# Side-chain replacements in a nanobody directed at acylphosphatase

A tyrosine on a helix of acylphosphatase, from an unclassified Limosilactobacillus, offers a broad aromatic face at the site considered here. Beside it lie a glycine-rich loop and a second loop bearing proline and tyrosine. All structures and binding changes below are computational predictions, not experimental observations.

Target sequence: MLNYHFHVYGRVQGVGFRGTVYYTATKLGLTGFVRNENDGSVYIEIQGSAKAMQKFSDQLDRGMTPYARISKIEKTSGQLTDYRAFTIEY

Starting nanobody: QVQLQESGGGLVQPGGSLRLSCAASGLEKSTFVVGWFRQAPGKEREFVAMIIIQFDFTDYADSVKGRFTISRDNGKNTVYLQMDSLKPEDTAVYYCAAFRFHKDPEDFLAFIESWGQGTQVTVSS

This is the structural model for those sequences.
């Protein structure tokens, strides 16, 4: 079980990014949440198996959607948390 | 082969409304996301709206929030874009696109894109 926090910078708001993160994480059986930040970035807390997390990280490195343009990803480890599902927070 | 057909474009005055339709045929039940995109002359194609079919999750470009609404017809493969309070800057060719995962479940990280041919929307007095 891994827990990661991602801060994703670039053209990542208003381009379907949160919805695609939500779908990808849910399909992989990962839990946590995604939200837009006031500085224009997207914040992700995500938790699950190392195998599923690697697949999520690969998708993120590819830009997540064809229309987003990621300029920087900051990744930190977090503490295991009791998430029920993967959600989109506002 | 997946086929997407847009309809409902046209000429409208500022402040008017149009409803675009995207009919999908030849899709397997693996289609997950349907989106609307637009391209004005000399500009890059831009995201307008999307819906995740399985969860009815929607997202919009900031420029259209509060004016455009994406929806779908339950039991049919049709997705709609209701466009209200139209402005001259909404003038563009509007494309419908469907995004589905690769057929192999283990290769679910790759999206397969299918695009329609576009429908012209012109907002002019």
């Amino acid at each position: 079980m891994l827990n990661y926090h991602f801060h994703v910078y670039g053209r990542v708001q208003g381009v379907g990014f949160r919805g695609t993160v939500y779908y990808t994480a849910t399909k992989l059986g990962l839990t946590g949440f995604v939200r837009n930040e006031n500085d224009g970035s997207v914040y992700i807390e995500i938790q699950g198996s190392a195998k599923a997390m690697q697949k999520f990280s690969d998708q993120l490195d590819r830009g997540m959607t064809p229309y987003a343009r990621i300029s920087k990803i900051e990744k930190t480890s977090g503490q295991l948390t009791d998430y029920r599902a993967f959600t989109i927070e506002y | 082969q997946v086929q997407l057909q847009e309809s409902g474009g046209g000429l409208v005055q500022p402040g008017g409304s149009l409803r675009l339709s995207c009919a999908a045929s030849g899709l397997e039940k693996s289609t997950f996301v349907v989106g609307w995109f637009r391209q004005a002359p000399g500009k890059e194609r831009e995201f307008v709206a999307m819906i995740i079919i399985q969860f009815d999750f929607t997202d919009y470009a900031d420029s259209v929030k509060g004016r455009f609404t994406i929806s779908r017809d339950n039991g049919k493969n049709t997705v709609y874009l209701q466009m209200d309070s139209l402005k001259p800057e909404d003038t563009a060719v509007y494309y419908c696109a469907a995004f589905r995962f690769h057929k192999d479940p283990e290769d679910f990280l790759a999206f397969i894109e299918s695009w329609g041919q576009g429908t012209q929307v012109t907002v002019s007095s």

Numbering is sequential along each chain and follows no antibody scheme. Target residues are labelled as such; all others belong to the binder. Each candidate is made from, and compared with, the template, meaning the best design so far.

## 1. I52W/F111Y

In this model, I52W/F111Y appears to leave the binder worse at binding. In CDR2, I52 rests against target G19, whereas W52 also reaches target T20 and Y23. In CDR3, position 111 trades marginal contact with target Q59 and M64 for marginal contact with target P66. The pose shifts, perhaps to accommodate the bulky indole.

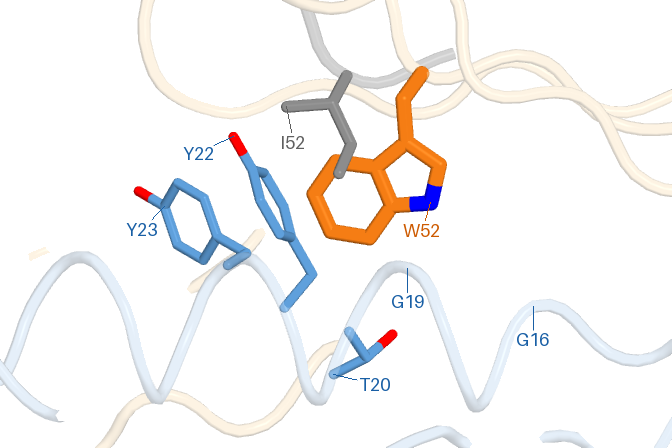
I52W near target G19, T20 and Y23, with the old side chain gray, the new one orange and target residues blue. In every panel, a dashed line is a polar contact in that particular model; the description keeps to bonds found in a majority of the models.

## 2. F57D/F99Y/F108Y/L109E

The candidate F57D/F99Y/F108Y/L109E is predicted to bind far more weakly than the template, and it cannot be placed reliably. Originally F57 covers target G19 and I88, F99 meets target P66 and Y67, F108 meets target L28, and L109 meets target Q59. Making all these hydrophobic side chains more polar plausibly undermines their packing.

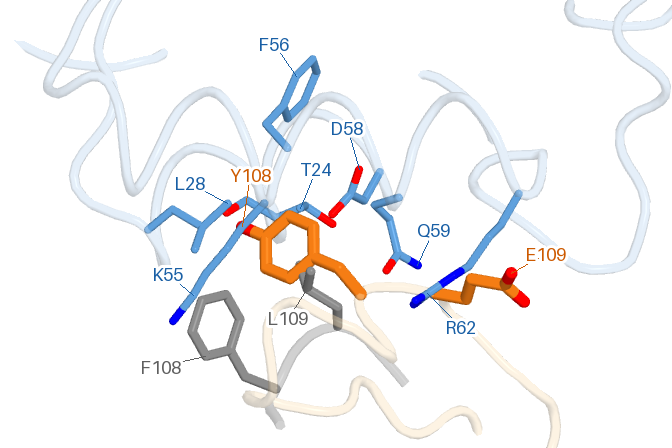
F108Y and L109E near target L28, K55 and Q59, with the variant laid onto the template's pose.

## 3. I52V/F55I/F108R/F111W

The I52V/F55I/F108R/F111W variant is expected to be better able to bind. Unlike the peripheral F111, W111 lies against target T20 and Y23. V52 keeps target G19 and adds target Y22, while I55 keeps target Y22 but releases target Y23, which T31 and V33 now reach. R108 gives up target L28 and finds no stable partner. Smaller CDR2 residues and a larger CDR3 ring may fit the helix better, although their contributions cannot be separated. This candidate becomes the template.

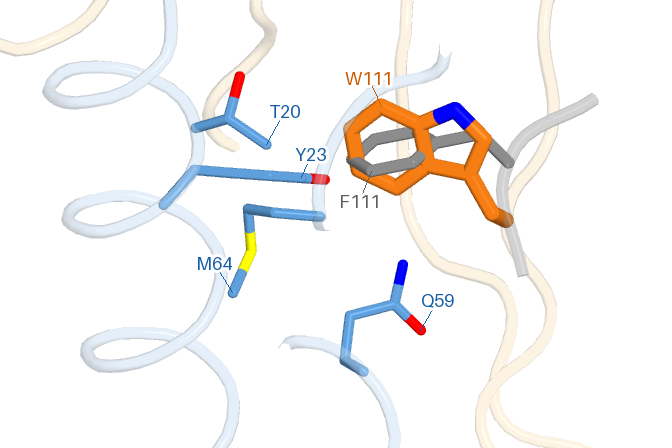
F111W near target T20, Y23, Q59 and M64.

## 4. T31Y/V33W

After T31Y/V33W, the modelled binder holds the target more loosely than the template does. Both original CDR1 residues touch target Y23, with T31 adding a backbone hydrogen bond. Y31 disengages, and W33 turns to target T20, hydrogen-bonding to it. Hydrogen bonds from D59 to target G16 and from D107 to target K55 also vanish, suggesting that the larger rings disturb the wider fit.

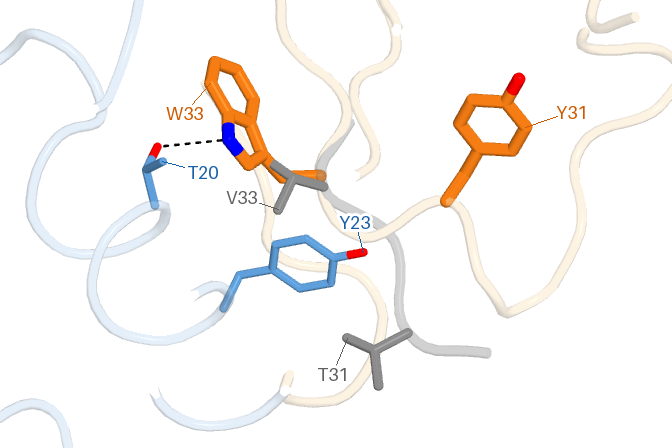
V33W and T31Y near target T20 and Y23.

## 5. D107E

D107E leaves predicted binding about unchanged. In CDR3, D107 forms salt bridges with target K51 and K55. The longer glutamate keeps the bridge to target K51 and a backbone hydrogen bond to target K55, but loses the other bridge. Either acid seems to suit these flexible lysines, and the template retains D107.

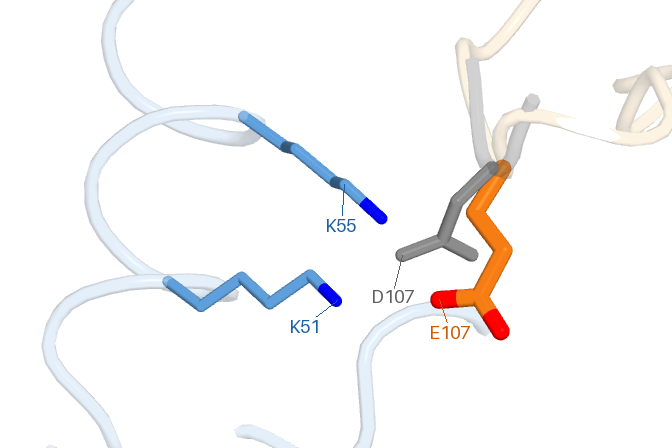
D107E beside target K51 and K55.

## 6. F101K

In this model, F101K appears to make the nanobody a poorer binder. F101, in CDR3, lies across target Y23, T24, K27 and Q59, with a backbone hydrogen bond to target Y23. K101 only grazes target Q59, the pose moves, and T31 and V33 lose target Y23. A positive charge near target K27 is probably a poor substitute for hydrophobic cover.

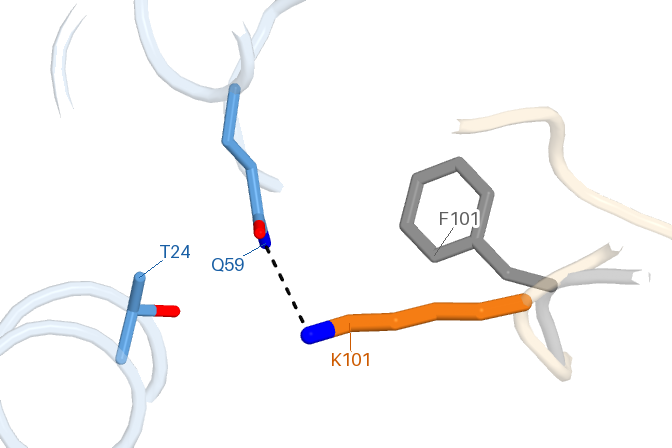
F101K near target T24 and Q59, with the old binder laid onto the new pose.

## 7. F57V/D59Y

With F57V/D59Y, the candidate is computed to bind much more weakly, and no dependable pose emerges. In the template's CDR2, F57 spans target R18, G19 and I88, while D59 pairs with target R18 and hydrogen-bonds to the backbone of target G16. Valine has less reach and tyrosine lacks the charge, so either could be responsible.

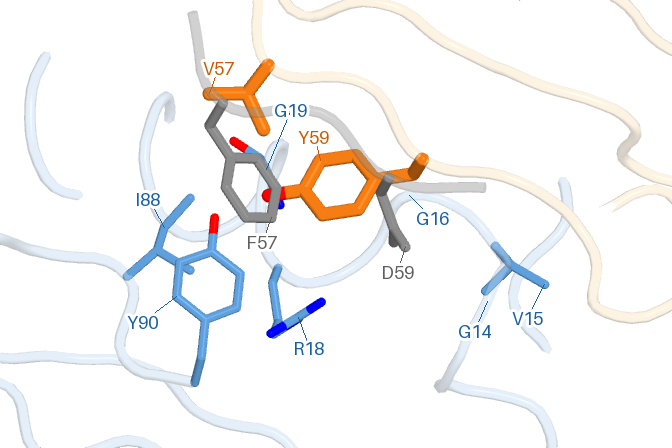
D59Y and F57V near target G16, R18, G19 and I88.

## 8. F101W/L109G

The F101W/L109G variant is expected to be less able to bind. W101 keeps target T24, K27 and Q59 but loses both the packing and the hydrogen bond that F101 makes with target Y23. G109 abandons the leucine's contact with target L28 and merely brushes target Q59 and R62. An oversized ring, a missing side chain or both may be at fault.

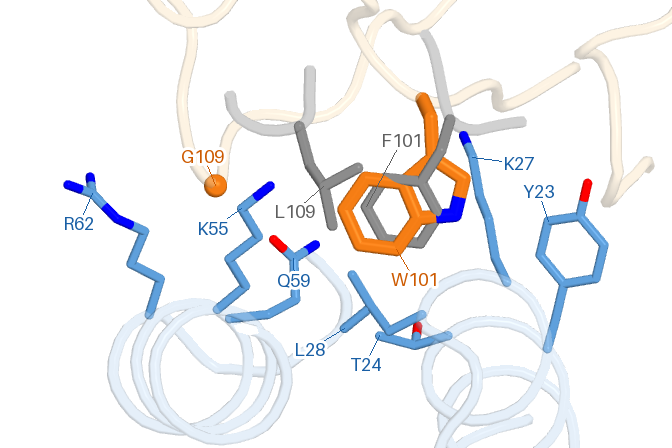
F101W and L109G near target Y23, K27, L28 and Q59.

## 9. D59L/R100G

After D59L/R100G, the predicted hold on the target is far looser, and the binder's position is uncertain. Leucine is close to aspartate in shape but cannot reproduce its polar bonds to target G16 and R18. R100 only skims target Y23, although glycine there could make CDR3 more flexible.

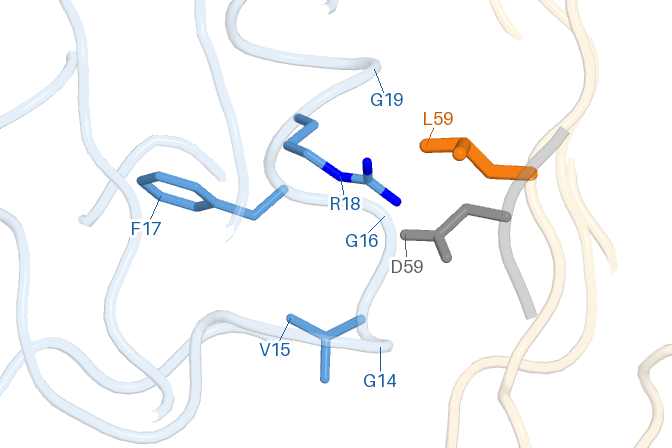
D59L beside target G14, V15, G16 and R18.

## 10. R100I/W111T

R100I/W111T greatly weakens predicted binding and yields no trustworthy complex. R100 has little direct contact to lose, whereas W111 covers target T20 and Y23, a surface that threonine is too small to span. The missing indole is the likelier cause, though it is not tested alone.

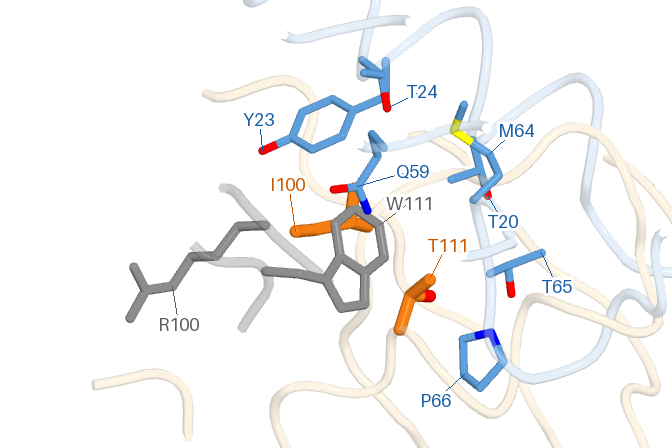
W111T and R100I near target T20, Y23 and M64, with the variant laid onto the template's pose.

## 11. I55K/F57N/F101D/K103W

In this model, I55K/F57N/F101D/K103W appears to leave the binder far worse at binding, with its placement unresolved. K103 has no lasting target partner, but I55 meets target Y22, F57 meets target G19 and I88, and F101 meets target Y23 and T24. Polar groups at these packing positions would be costly to shield from water.

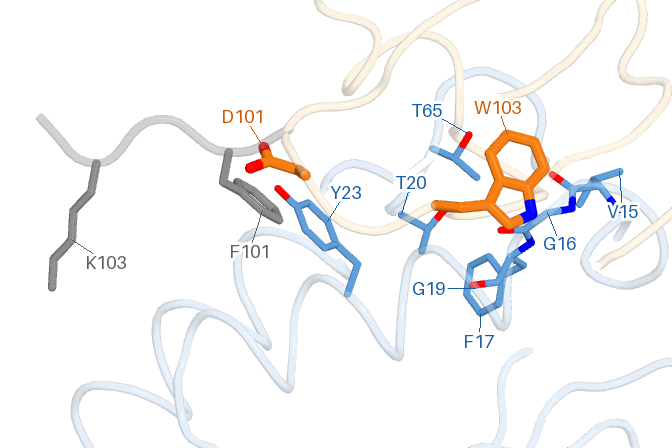
F101D and K103W near target G16, G19, T20 and Y23, with the variant laid onto the template's pose.

## 12. F101L/K103Y

The candidate F101L/K103Y is predicted to bind more strongly than the template. L101 releases target Q59 but preserves contact with target Y23, T24 and K27, including the backbone hydrogen bond, so an aromatic ring seems unnecessary here. Y103 settles against target K55, where a lysine would face a like charge. W111 gains a hydrogen bond to the backbone of target M64, while framework W115 loses target Y67. Both replacements enter the template.

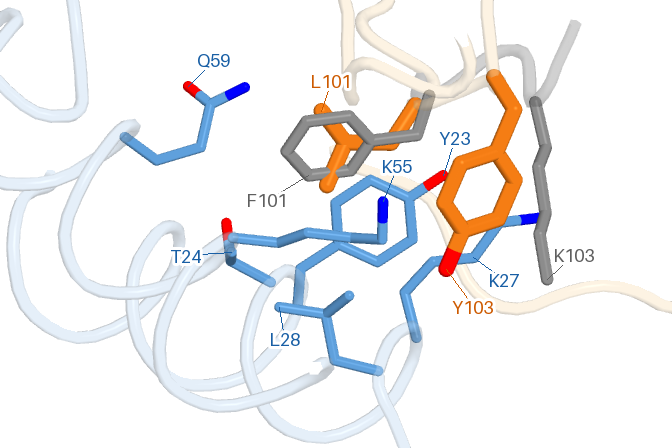
F101L and K103Y near target Y23, T24, K27 and K55.

## 13. D59Y/F99H/D107S/W111T

The D59Y/F99H/D107S/W111T variant is expected to bind less well. Y59 hydrogen-bonds to target R18 without the salt bridge, S107 loses target K55, and T111 leaves target T20, Y23 and M64 for target P66. H99 adds a hydrogen bond to target Y67. The pose shifts, bringing framework E44 and R45 to target R11, but the new interactions apparently do not offset the losses.

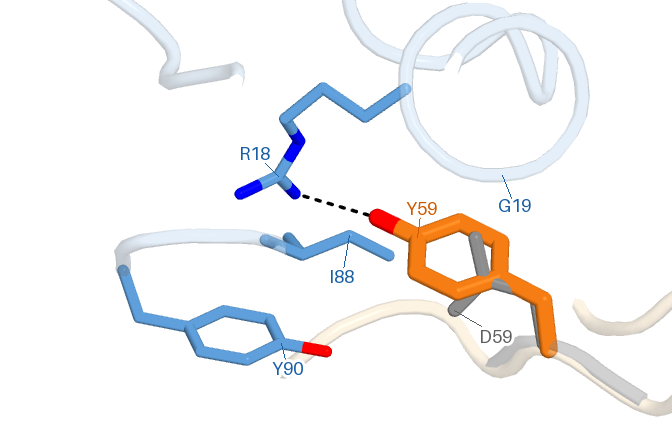
D59Y near target R18, G19 and I88, with the old binder laid onto the new pose.

## 14. F57Q/Y103F

After F57Q/Y103F, the modelled binder holds on far more loosely. F57 covers target R18, G19, I88 and Y90, whereas Q57 touches only target Y22, and V52 also loses target G19. F103 retains target K55 and adds target L28. The contacts therefore point mainly to the loss of the ring at position 57.

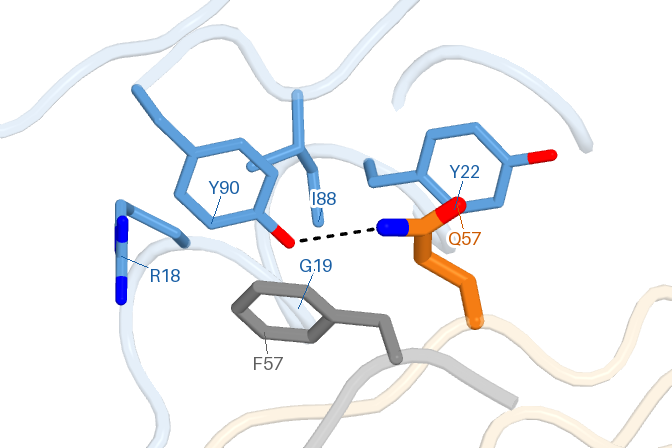
F57Q near target R18, G19, Y22, I88 and Y90.

## 15. D59R/Y103W/D107K/L109Q

D59R/Y103W/D107K/L109Q sharply weakens predicted binding, leaving no reliable pose. The acids that pair with target R18 and K55 both become positive and would be expected to repel those partners. The larger W103 and the polar Q109 may further disturb packing against target K55 and L28.

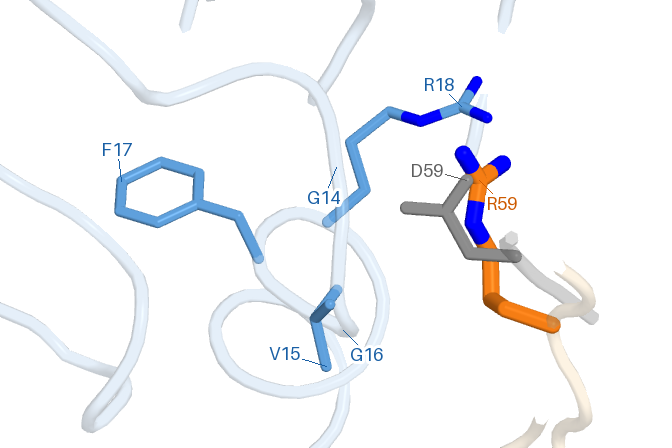
D59R beside target G16, F17 and R18.

## 16. F32P/Y103E

In this model, F32P/Y103E appears to leave a much poorer binder that cannot be positioned with confidence. F32 makes only glancing contact with target Y23, and glutamate could in principle pair with target K55 where Y103 rests. Contacts alone do not explain the result, although proline may distort CDR1.

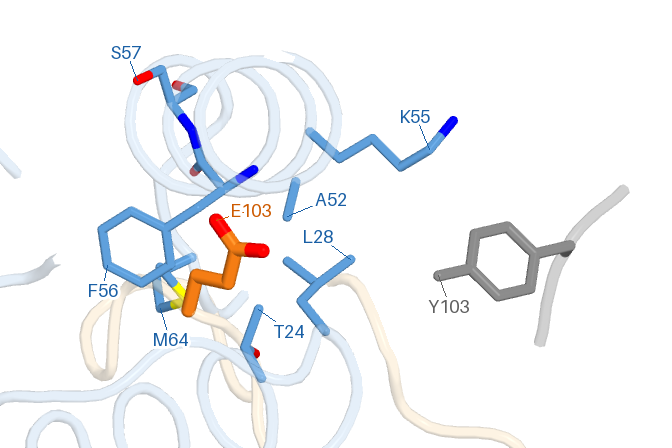
Y103E near target L28 and K55, with the variant laid onto the template's pose.

## 17. T31L/D59W

With T31L/D59W, the candidate is computed to bind far more weakly. L31 keeps target Y23 and adds target K27. W59 lies against target R18, I88 and Y90 but forfeits the salt bridge and the hydrogen bond to target G16. Nearby, M50 loses target G16 and V52 loses target G19. Added hydrophobic surface seems unable to stand in for the carboxylate.

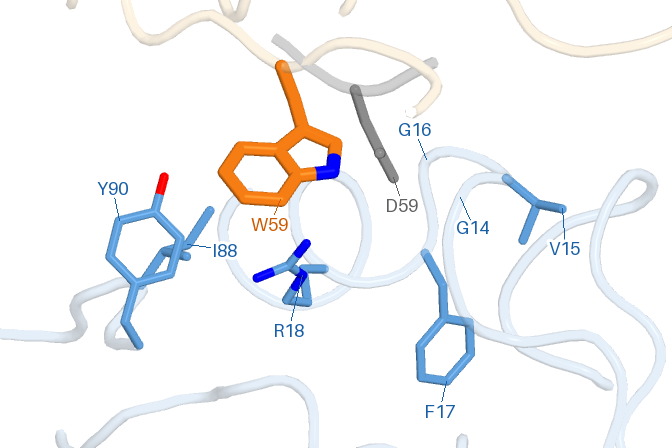
D59W near target G16, R18, I88 and Y90.

## 18. F99L

The F99L variant is expected to bind the target better. Like F99, L99 sits against target Y67 from CDR3, and E113 now hydrogen-bonds to that tyrosine. The smaller side chain may allow this closer polar approach while preserving hydrophobic contact. L99 is carried into the template.

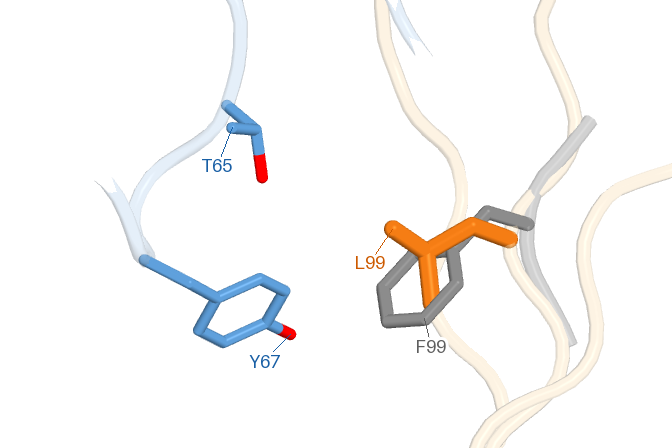
F99L beside target T65 and Y67.

## 19. D107L/E113Q

After D107L/E113Q, the predicted grip is far looser than the template's. L107 loses the salt bridge and backbone hydrogen bond to target K55, while Q113 loses the hydrogen bond to target Y67 and only brushes that loop. Both CDR3 acids may matter, but this pair does not distinguish them.

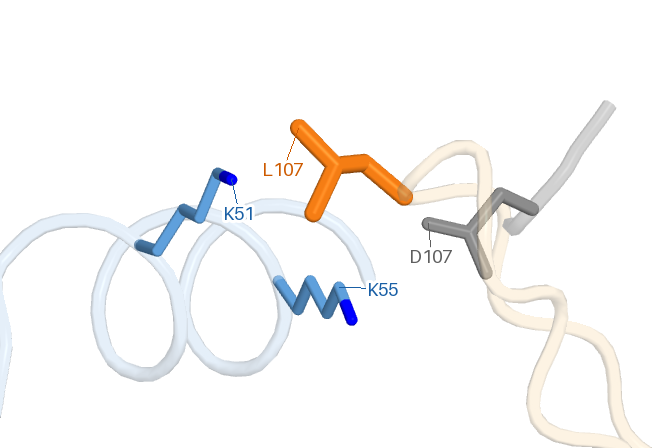
D107L beside target K51 and K55.

## The resulting design

The best design is candidate 18, which carries I52V/F55I/F99L/F101L/K103Y/F108R/F111W. It is predicted to bind far better than the starting nanobody, and its interface is modelled with confidence.

Final sequence: QVQLQESGGGLVQPGGSLRLSCAASGLEKSTFVVGWFRQAPGKEREFVAMIVIQIDFTDYADSVKGRFTISRDNGKNTVYLQMDSLKPEDTAVYYCAALRLHYDPEDRLAWIESWGQGTQVTVSS

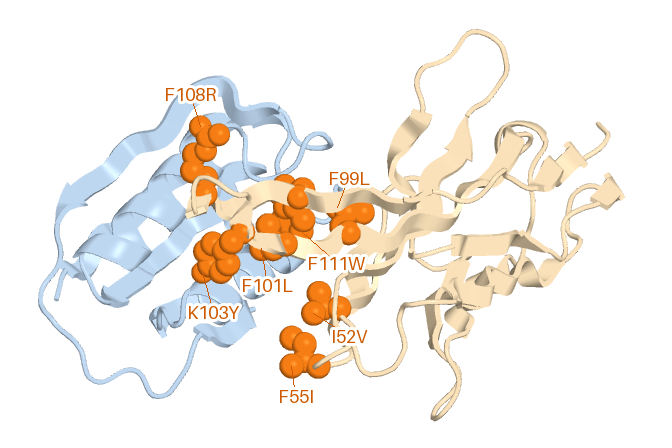
The whole final complex, with the target pale blue, the binder pale orange and side chains that differ from the start as orange spheres.

## What the predictions favor

The predictions favor close hydrophobic cover of the helix bearing target Y23. Compact aliphatic residues at 52 and 55 meet target G19 and Y22, while L101 and W111 surround target Y23. Position 57 appears to need its large ring against target R18, G19, I88 and Y90. Framework F47 and CDR2 M50 cover the glycine-rich loop, and L99 joins framework F37 and W115 at target Y67.

Around this core, the model favors aspartate at 59 for target G16 and R18, an acid at 107 and a ring at 103 for target K55, and glutamate at 113 for target Y67.

Changes to avoid include removing or reversing those negative charges, introducing charge at 57 or 101, shrinking W111, and crowding 31, 33 or 52 with large rings. Only F99L, F101K and D107E are tested singly, so the remaining preferences are inferences from combined replacements.